A minibinder for a Treponema HicB-like antitoxin

The target is the HicB-like antitoxin of toxin-antitoxin system domain-containing protein from Treponema.

Target sequence: MKVIYPAIFHAEDGGFWVEFPDLPGCFTQGDTESEAYANAVETMELFLQDDYTIDTLPTVSAANKIKTDKNSFVSLVCGEFKVNEKAVKKTLTIPFWLNIQAEKAGVNFSQTLQDALCKKLNVVV

Starting binder sequence: MRAYNEELVERMARRLRRVFRRLSRRRRRRVRLALRQVDRYLRRGDDEAAEREFDRIMEEALQ

Predicted starting complex, target first:
Amino acid sequence: MKVIYPAIFHAEDGGFWVEFPDLPGCFTQGDTESEAYANAVETMELFLQDDYTIDTLPTVSAANKIKTDKNSFVSLVCGEFKVNEKAVKKTLTIPFWLNIQAEKAGVNFSQTLQDALCKKLNVVV
Amino acid sequence: MRAYNEELVERMARRLRRVFRRLSRRRRRRVRLALRQVDRYLRRGDDEAAEREFDRIMEEALQ
Repeated sequence: MKVIYPAIFHAEDGGFWVEFPDLPGCFTQGDTESEAYANAVETMELFLQDDYTIDTLPTVSAANKIKTDKNSFVSLVCGEFKVNEKAVKKTLTIPFWLNIQAEKAGVNFSQTLQDALCKKLNVVV
Repeated sequence: MRAYNEELVERMARRLRRVFRRLSRRRRRRVRLALRQVDRYLRRGDDEAAEREFDRIMEEALQ
């Protein structure tokens, strides 16, 4: 599962240090913007896998509401969060006419449902 | 509204940057993995343990 958190990039002495307002104690650094971003991705992923589950992920702050100064900027950091991928059975009903059309078209019901849920939840797989 | 000691994190990050310049790619990865324990202490508000562990990691990284 992809997760996105805003990070504050603080410029100093030709490099950067990085903190995450929503992830207490998550920080890193880099000598360039590109290095700092790459380190921020890795550090965020390690931080989230430690003590969090899908249900306990910290709330994401709106990037445009994070205060910065002239030596800092906000960037969205996108990383991977590993989730429990065990399948769960759901017993559902759909209208008869819809079932007939879906079967004729050879629709994969499970994949279609998963894709629709991911879209509704704004989850990228 | 950060739930952690911003001044402490700023100091640690500055030192980490200086130390990383002197490390190989392999040692940098080992340090990032070791810093997970520092992150746990910071998350729990145990700044003294966080700083102690961070200092230990920095010293070991430089030999």

All structures and effects described here are computed predictions, and none has been checked by experiment.

In round 1, R32N is predicted to weaken the interaction relative to the starting binder, which serves as the parent sequence. In the binder's second helix, R32 hydrogen-bonds to target N39 and forms a salt bridge with target E42. The variant has no reliable bound model, but asparagine may be too short to reach this surface.

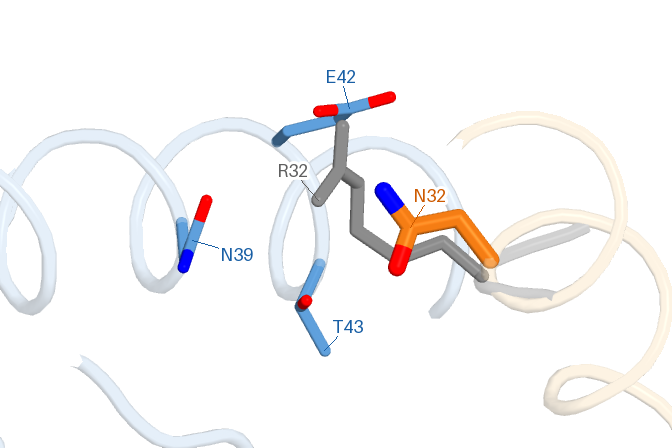
R32N overlaid on the parent pose near target N39, E42 and T43, with the old side chain gray, the new one orange and target residues blue. These views use one predicted model apiece and draw its polar contacts as dashes; the description keeps to bonds found in a majority of the models.

Applied to the parent sequence in round 2, F20W+R21G is expected to disfavor binding. In the binder's first helix, F20 rests against target Q29 and R21 pairs with target D31. The variant's placement is uncertain, and the added bulk, the lost charge and glycine's tendency to loosen helices cannot be separated.

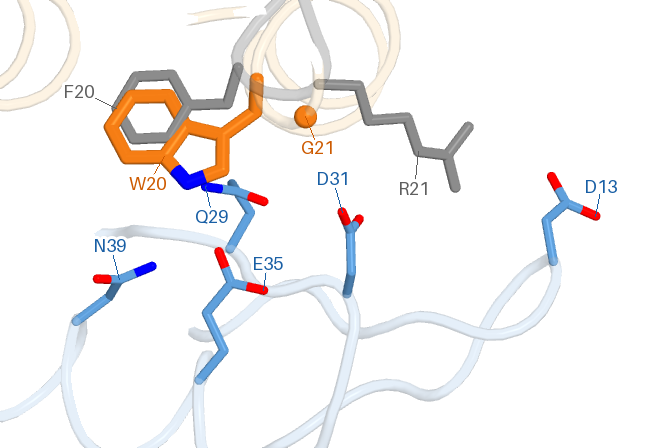
F20W+R21G overlaid on the parent pose near target Q29, D31 and E35.

Round 3 evaluates Y4F, and the prediction is unfavorable. Binder loop residue Y4 lies against target P24 and hydrogen-bonds to target E19. No dependable pose emerges, but phenylalanine lacks only the hydroxyl, which suggests that the hydrogen bond matters.

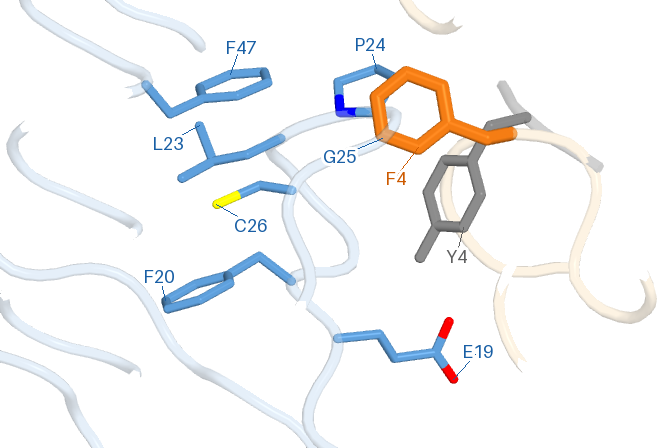
Y4F overlaid on the parent pose near target E19 and P24.

With R21H in round 4, predicted affinity decreases. The binding geometry is unresolved, though histidine, shorter and mostly uncharged, probably cannot replace arginine's salt bridge to target D31.

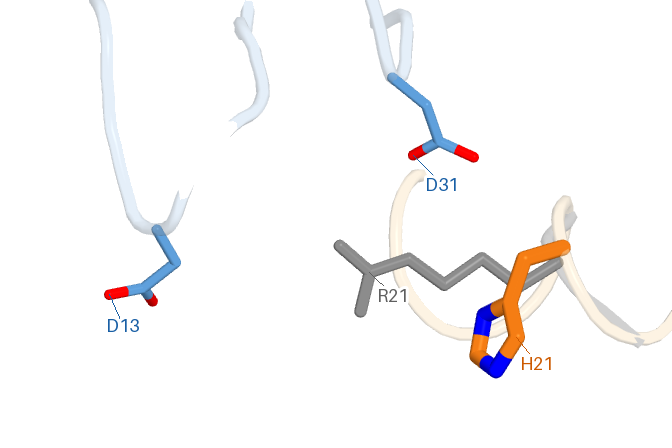
R21H overlaid on the parent pose near target D13 and D31.

In round 5, E10R makes the modelled interaction much stronger than that of the parent sequence. This first-helix position keeps its contact with target W17 and gains a salt bridge to target E12. Nearby, binder V9 now touches target W17, and binder R14 pairs with target D13. Arginine plausibly suits the site because its long chain covers the aromatic ring while its charge complements the acidic neighbors. E10R joins the parent sequence.

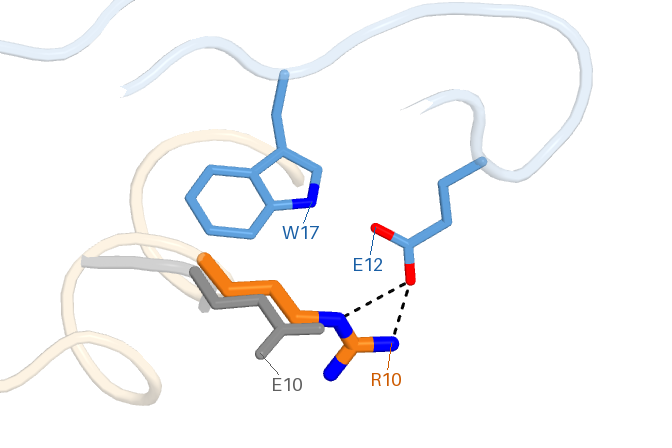
E10R with target E12 and W17.

Applied to this new parent in round 6, R17E strongly disfavors predicted binding. Binder R17 hydrogen-bonds to the backbone of target E12 and D13, lies against target G15 and Q29, and pairs with target D31. The variant cannot be placed reliably. Glutamate cannot donate those hydrogen bonds and would probably repel the aspartate.

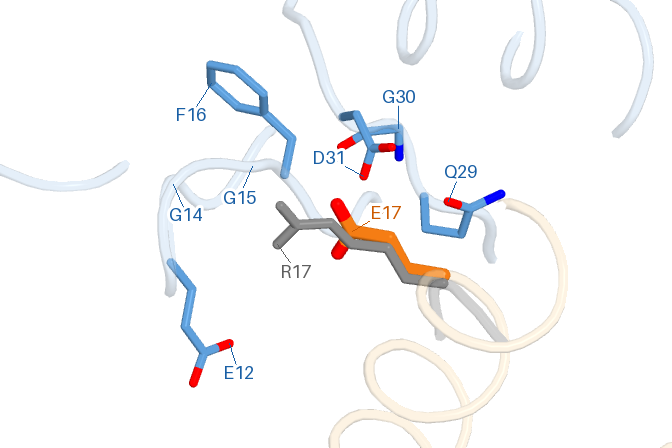
R17E overlaid on the parent pose near target E12, G15, Q29 and D31.

Round 7 tests Y4I+L33E+R43D, and the computed verdict is strongly unfavorable. In the parent, Y4 bonds to target E19, L33 touches target L46, and R43 pairs with target D51 and hydrogen-bonds to target Y52. No trustworthy pose remains. The missing hydroxyl and the new negative charges facing an acidic surface could all contribute.

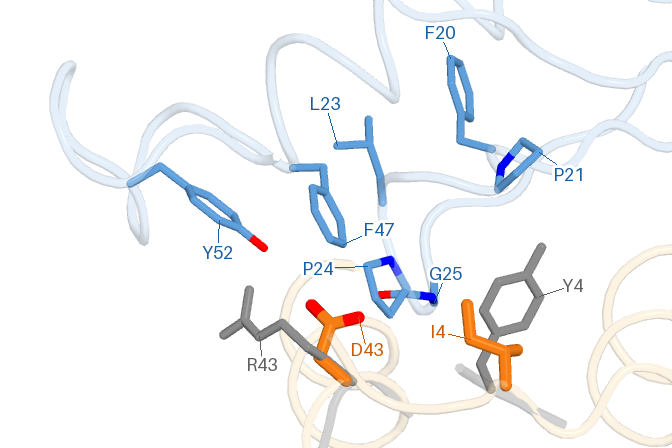
Y4I and R43D overlaid on the parent pose near target P24, F47 and Y52.

With A3L+R43E in round 8, affinity is expected to fall. Both binder positions still touch target P24, and E43 keeps the hydrogen bond to target Y52. However, the salt bridge to target D51 disappears, as does that between binder R40 and target D50, while binder R36 gains a hydrogen bond to the backbone of target Q49. Repulsion from the aspartates is plausible, although A3L may share responsibility.

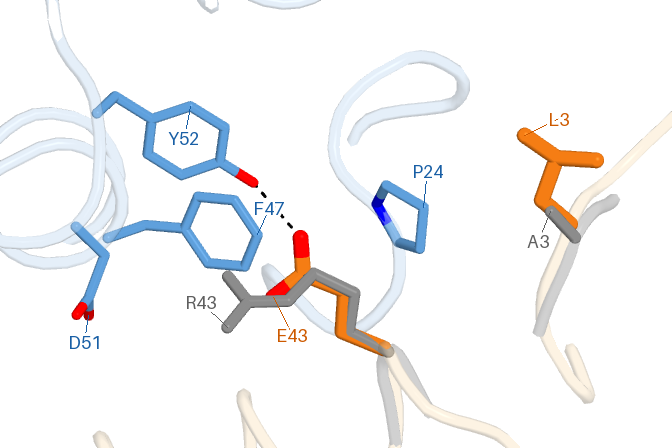
A3L+R43E with target P24, D51 and Y52.

Relative to the parent sequence, Y4N+E6H+R17H in round 9 makes the predicted interaction much weaker. Replacing binder E6 removes a negative charge close to target E19, which might help alone. Any benefit is apparently outweighed when Y4 and R17 are also replaced, though there is no reliable pose to confirm this.

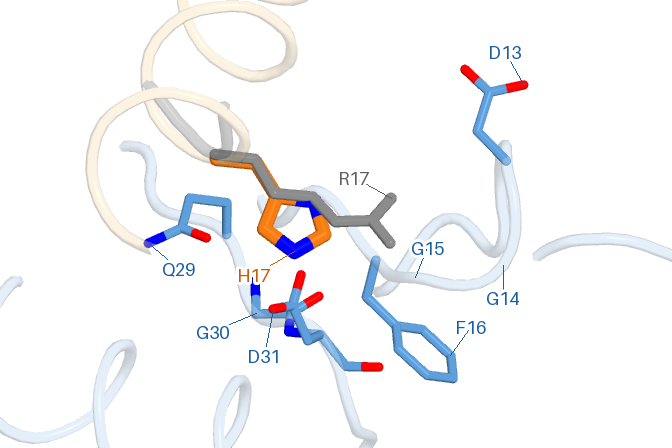
R17H overlaid on the parent pose near target D13, Q29 and D31.

In round 10, R21Q+F54N is computed to disfavor binding heavily. Glutamine lacks the charge that pairs with target D31. Binder F54, in the third helix, only grazes target F27, so a polar replacement may instead disturb the binder's own core. The bound arrangement is uncertain, as is each substitution's share.

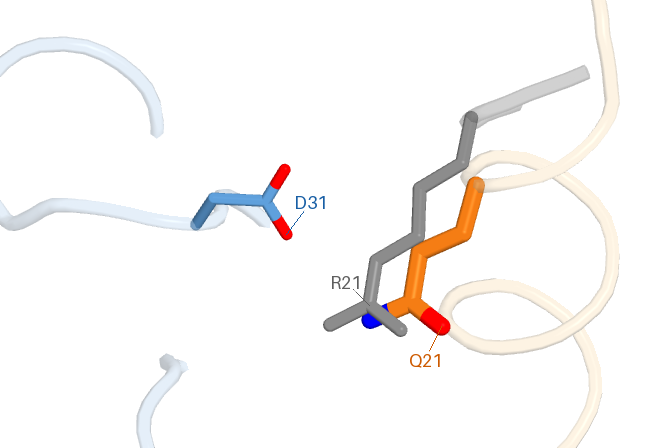
R21Q with target D31.

Round 11 evaluates A13S+D39L, and the prediction is very unfavorable. Serine retains alanine's contacts with target W17 and F27, while binder position 39 keeps target F47 and trades target G25 for F27. These modest changes do not explain so large a decline, though burying a hydroxyl against aromatic rings may be costly.

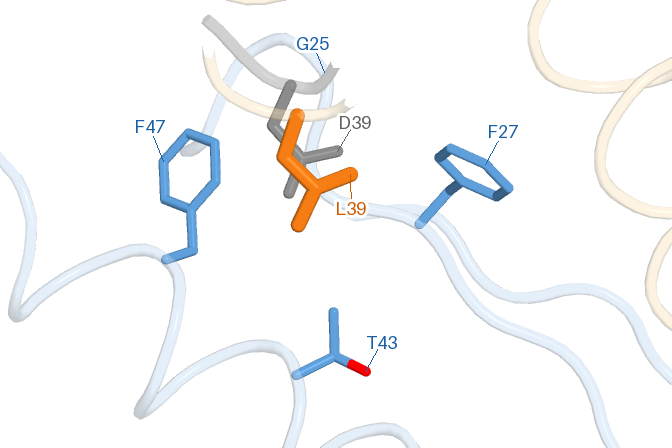
D39L with target G25, F27 and F47.

With Y4R in round 12, modelled affinity drops. Arginine makes no lasting target contact, giving up tyrosine's hold on target E19 and P24. Positive charge alone seems a poor replacement for a ring that positions a hydroxyl.

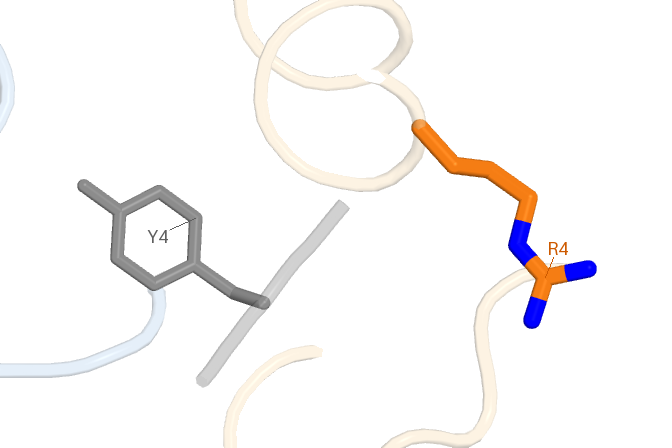
Y4R, with the parent binder overlaid on the new pose and no target residue near enough to draw.

In round 13, A13I+F20Y+D39S leaves the computed interaction far weaker than the parent's. Binder I13 still touches target W17 and F27, Y20 settles against target Q29, and S39 hydrogen-bonds to the backbone of target G25. Elsewhere, binder M12 leaves target F27, R32 loses its bond to target N39, and R17 exchanges its bond to the target E12 backbone for one to Q29. Bulky isoleucine may shift the helix, but its effect is not isolated.

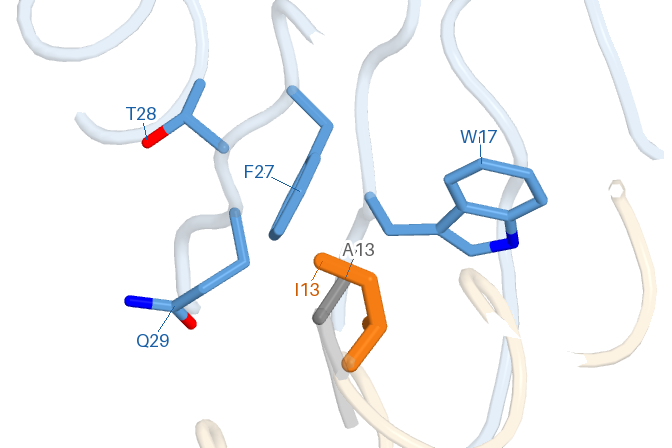
A13I with target W17, F27 and Q29.

Applied to the parent sequence in round 14, R17N+R28K+R43F is predicted to disfavor binding greatly. Binder R28 only brushes target E35, so the well-connected R17 and R43 are likelier sources of the decline. No clear pose results, but asparagine seems too short to span the target backbone and D31 as arginine does.

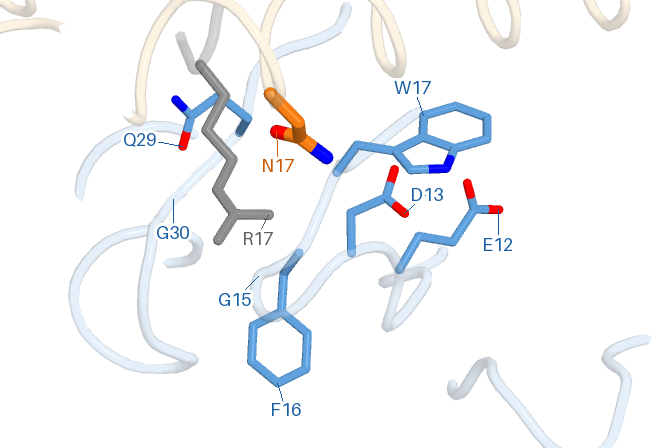
R17N with target E12, D13, G15 and Q29.

Round 15 tests M12F+R14L+R43A, and the computed verdict is favorable. Binder F12 keeps the contact with target F27, now between aromatic rings. L14 gives up the salt bridge to target D13 and leans on target E12. A43 retains target P24 but releases D51 and Y52, and binder R17 loses its bond to the target E12 backbone. Better nonpolar packing may outweigh these polar losses, although no single substitution can be credited. All three enter the parent sequence.

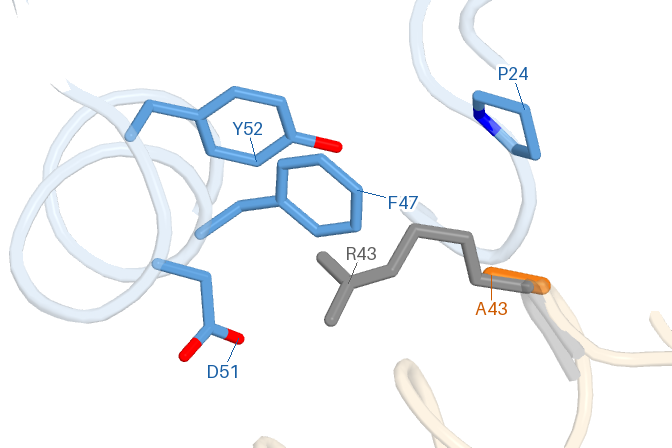
R43A with target P24, D51 and Y52.

With V9A in round 16, affinity is expected to decrease. Valine spans target W17 and F27, whereas alanine reaches only F27, and binder E6 also loses touch with target W17. Although binder R17 regains its bond to the target E12 backbone, thinner coverage of the aromatic patch probably matters more.

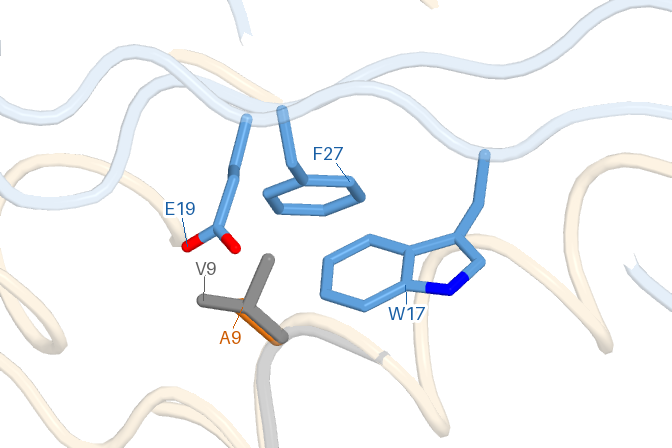
V9A with target W17, E19 and F27.

Relative to the parent sequence, R25P+R32M in round 17 makes the predicted interaction stronger. Binder position 25 has no persistent target contact before or after. Methionine replaces arginine's hydrogen bond and salt bridge with packing against target N39, E42 and T43. Binder R17 recovers its bond to the target E12 backbone, F20 meets target Q29, and R28 pairs with target E35. Reach may matter more than charge at position 32, though proline could also help by reshaping the start of the second helix. Both substitutions are kept.

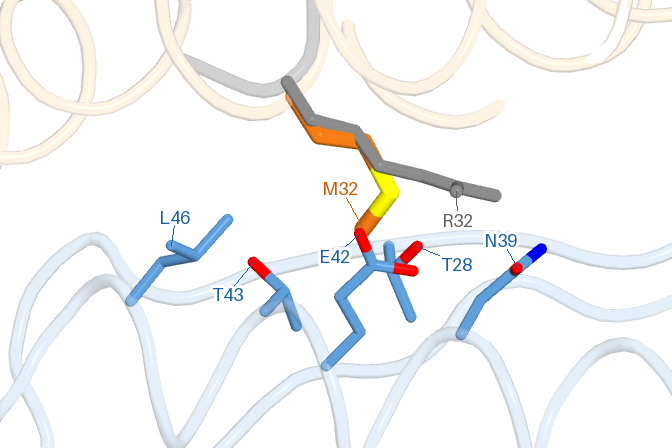
R32M with target N39, E42 and T43.

The best design overall carries E10R+M12F+R14L+R25P+R32M+R43A and is predicted to bind far better than the starting binder, with a confidently modelled interface.

Final sequence: MRAYNEELVRRFALRLRRVFRRLSPRRRRRVMLALRQVDRYLARGDDEAAEREFDRIMEEALQ

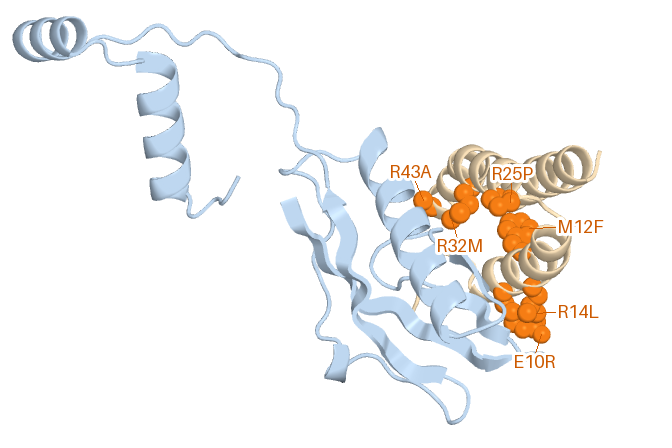
The final complex, with the target pale blue, the binder pale orange and side chains that differ from the start as orange spheres.

The predictions favor a binder that covers target W17 and F27 with nonpolar side chains and meets the surrounding acids with well-placed arginines. On the binder's first helix, this means valine at 9, a large hydrophobic residue at 12 and probably a small one at 13, with R10 facing target E12 and both R17 and R21 facing target D31. The preceding loop is best served by tyrosine at 4, bonded to target E19. On the second helix, arginines at 28, 29, 36 and 40 meet target E35, E42, D50 and D51, while position 32 appears to want a long side chain.

Not every salt bridge is needed, since the best design drops those at binder positions 14, 32 and 43. The predictions argue against replacing Y4, R17 or R21, shrinking V9, or placing acidic residues at 10, 17 and probably 43.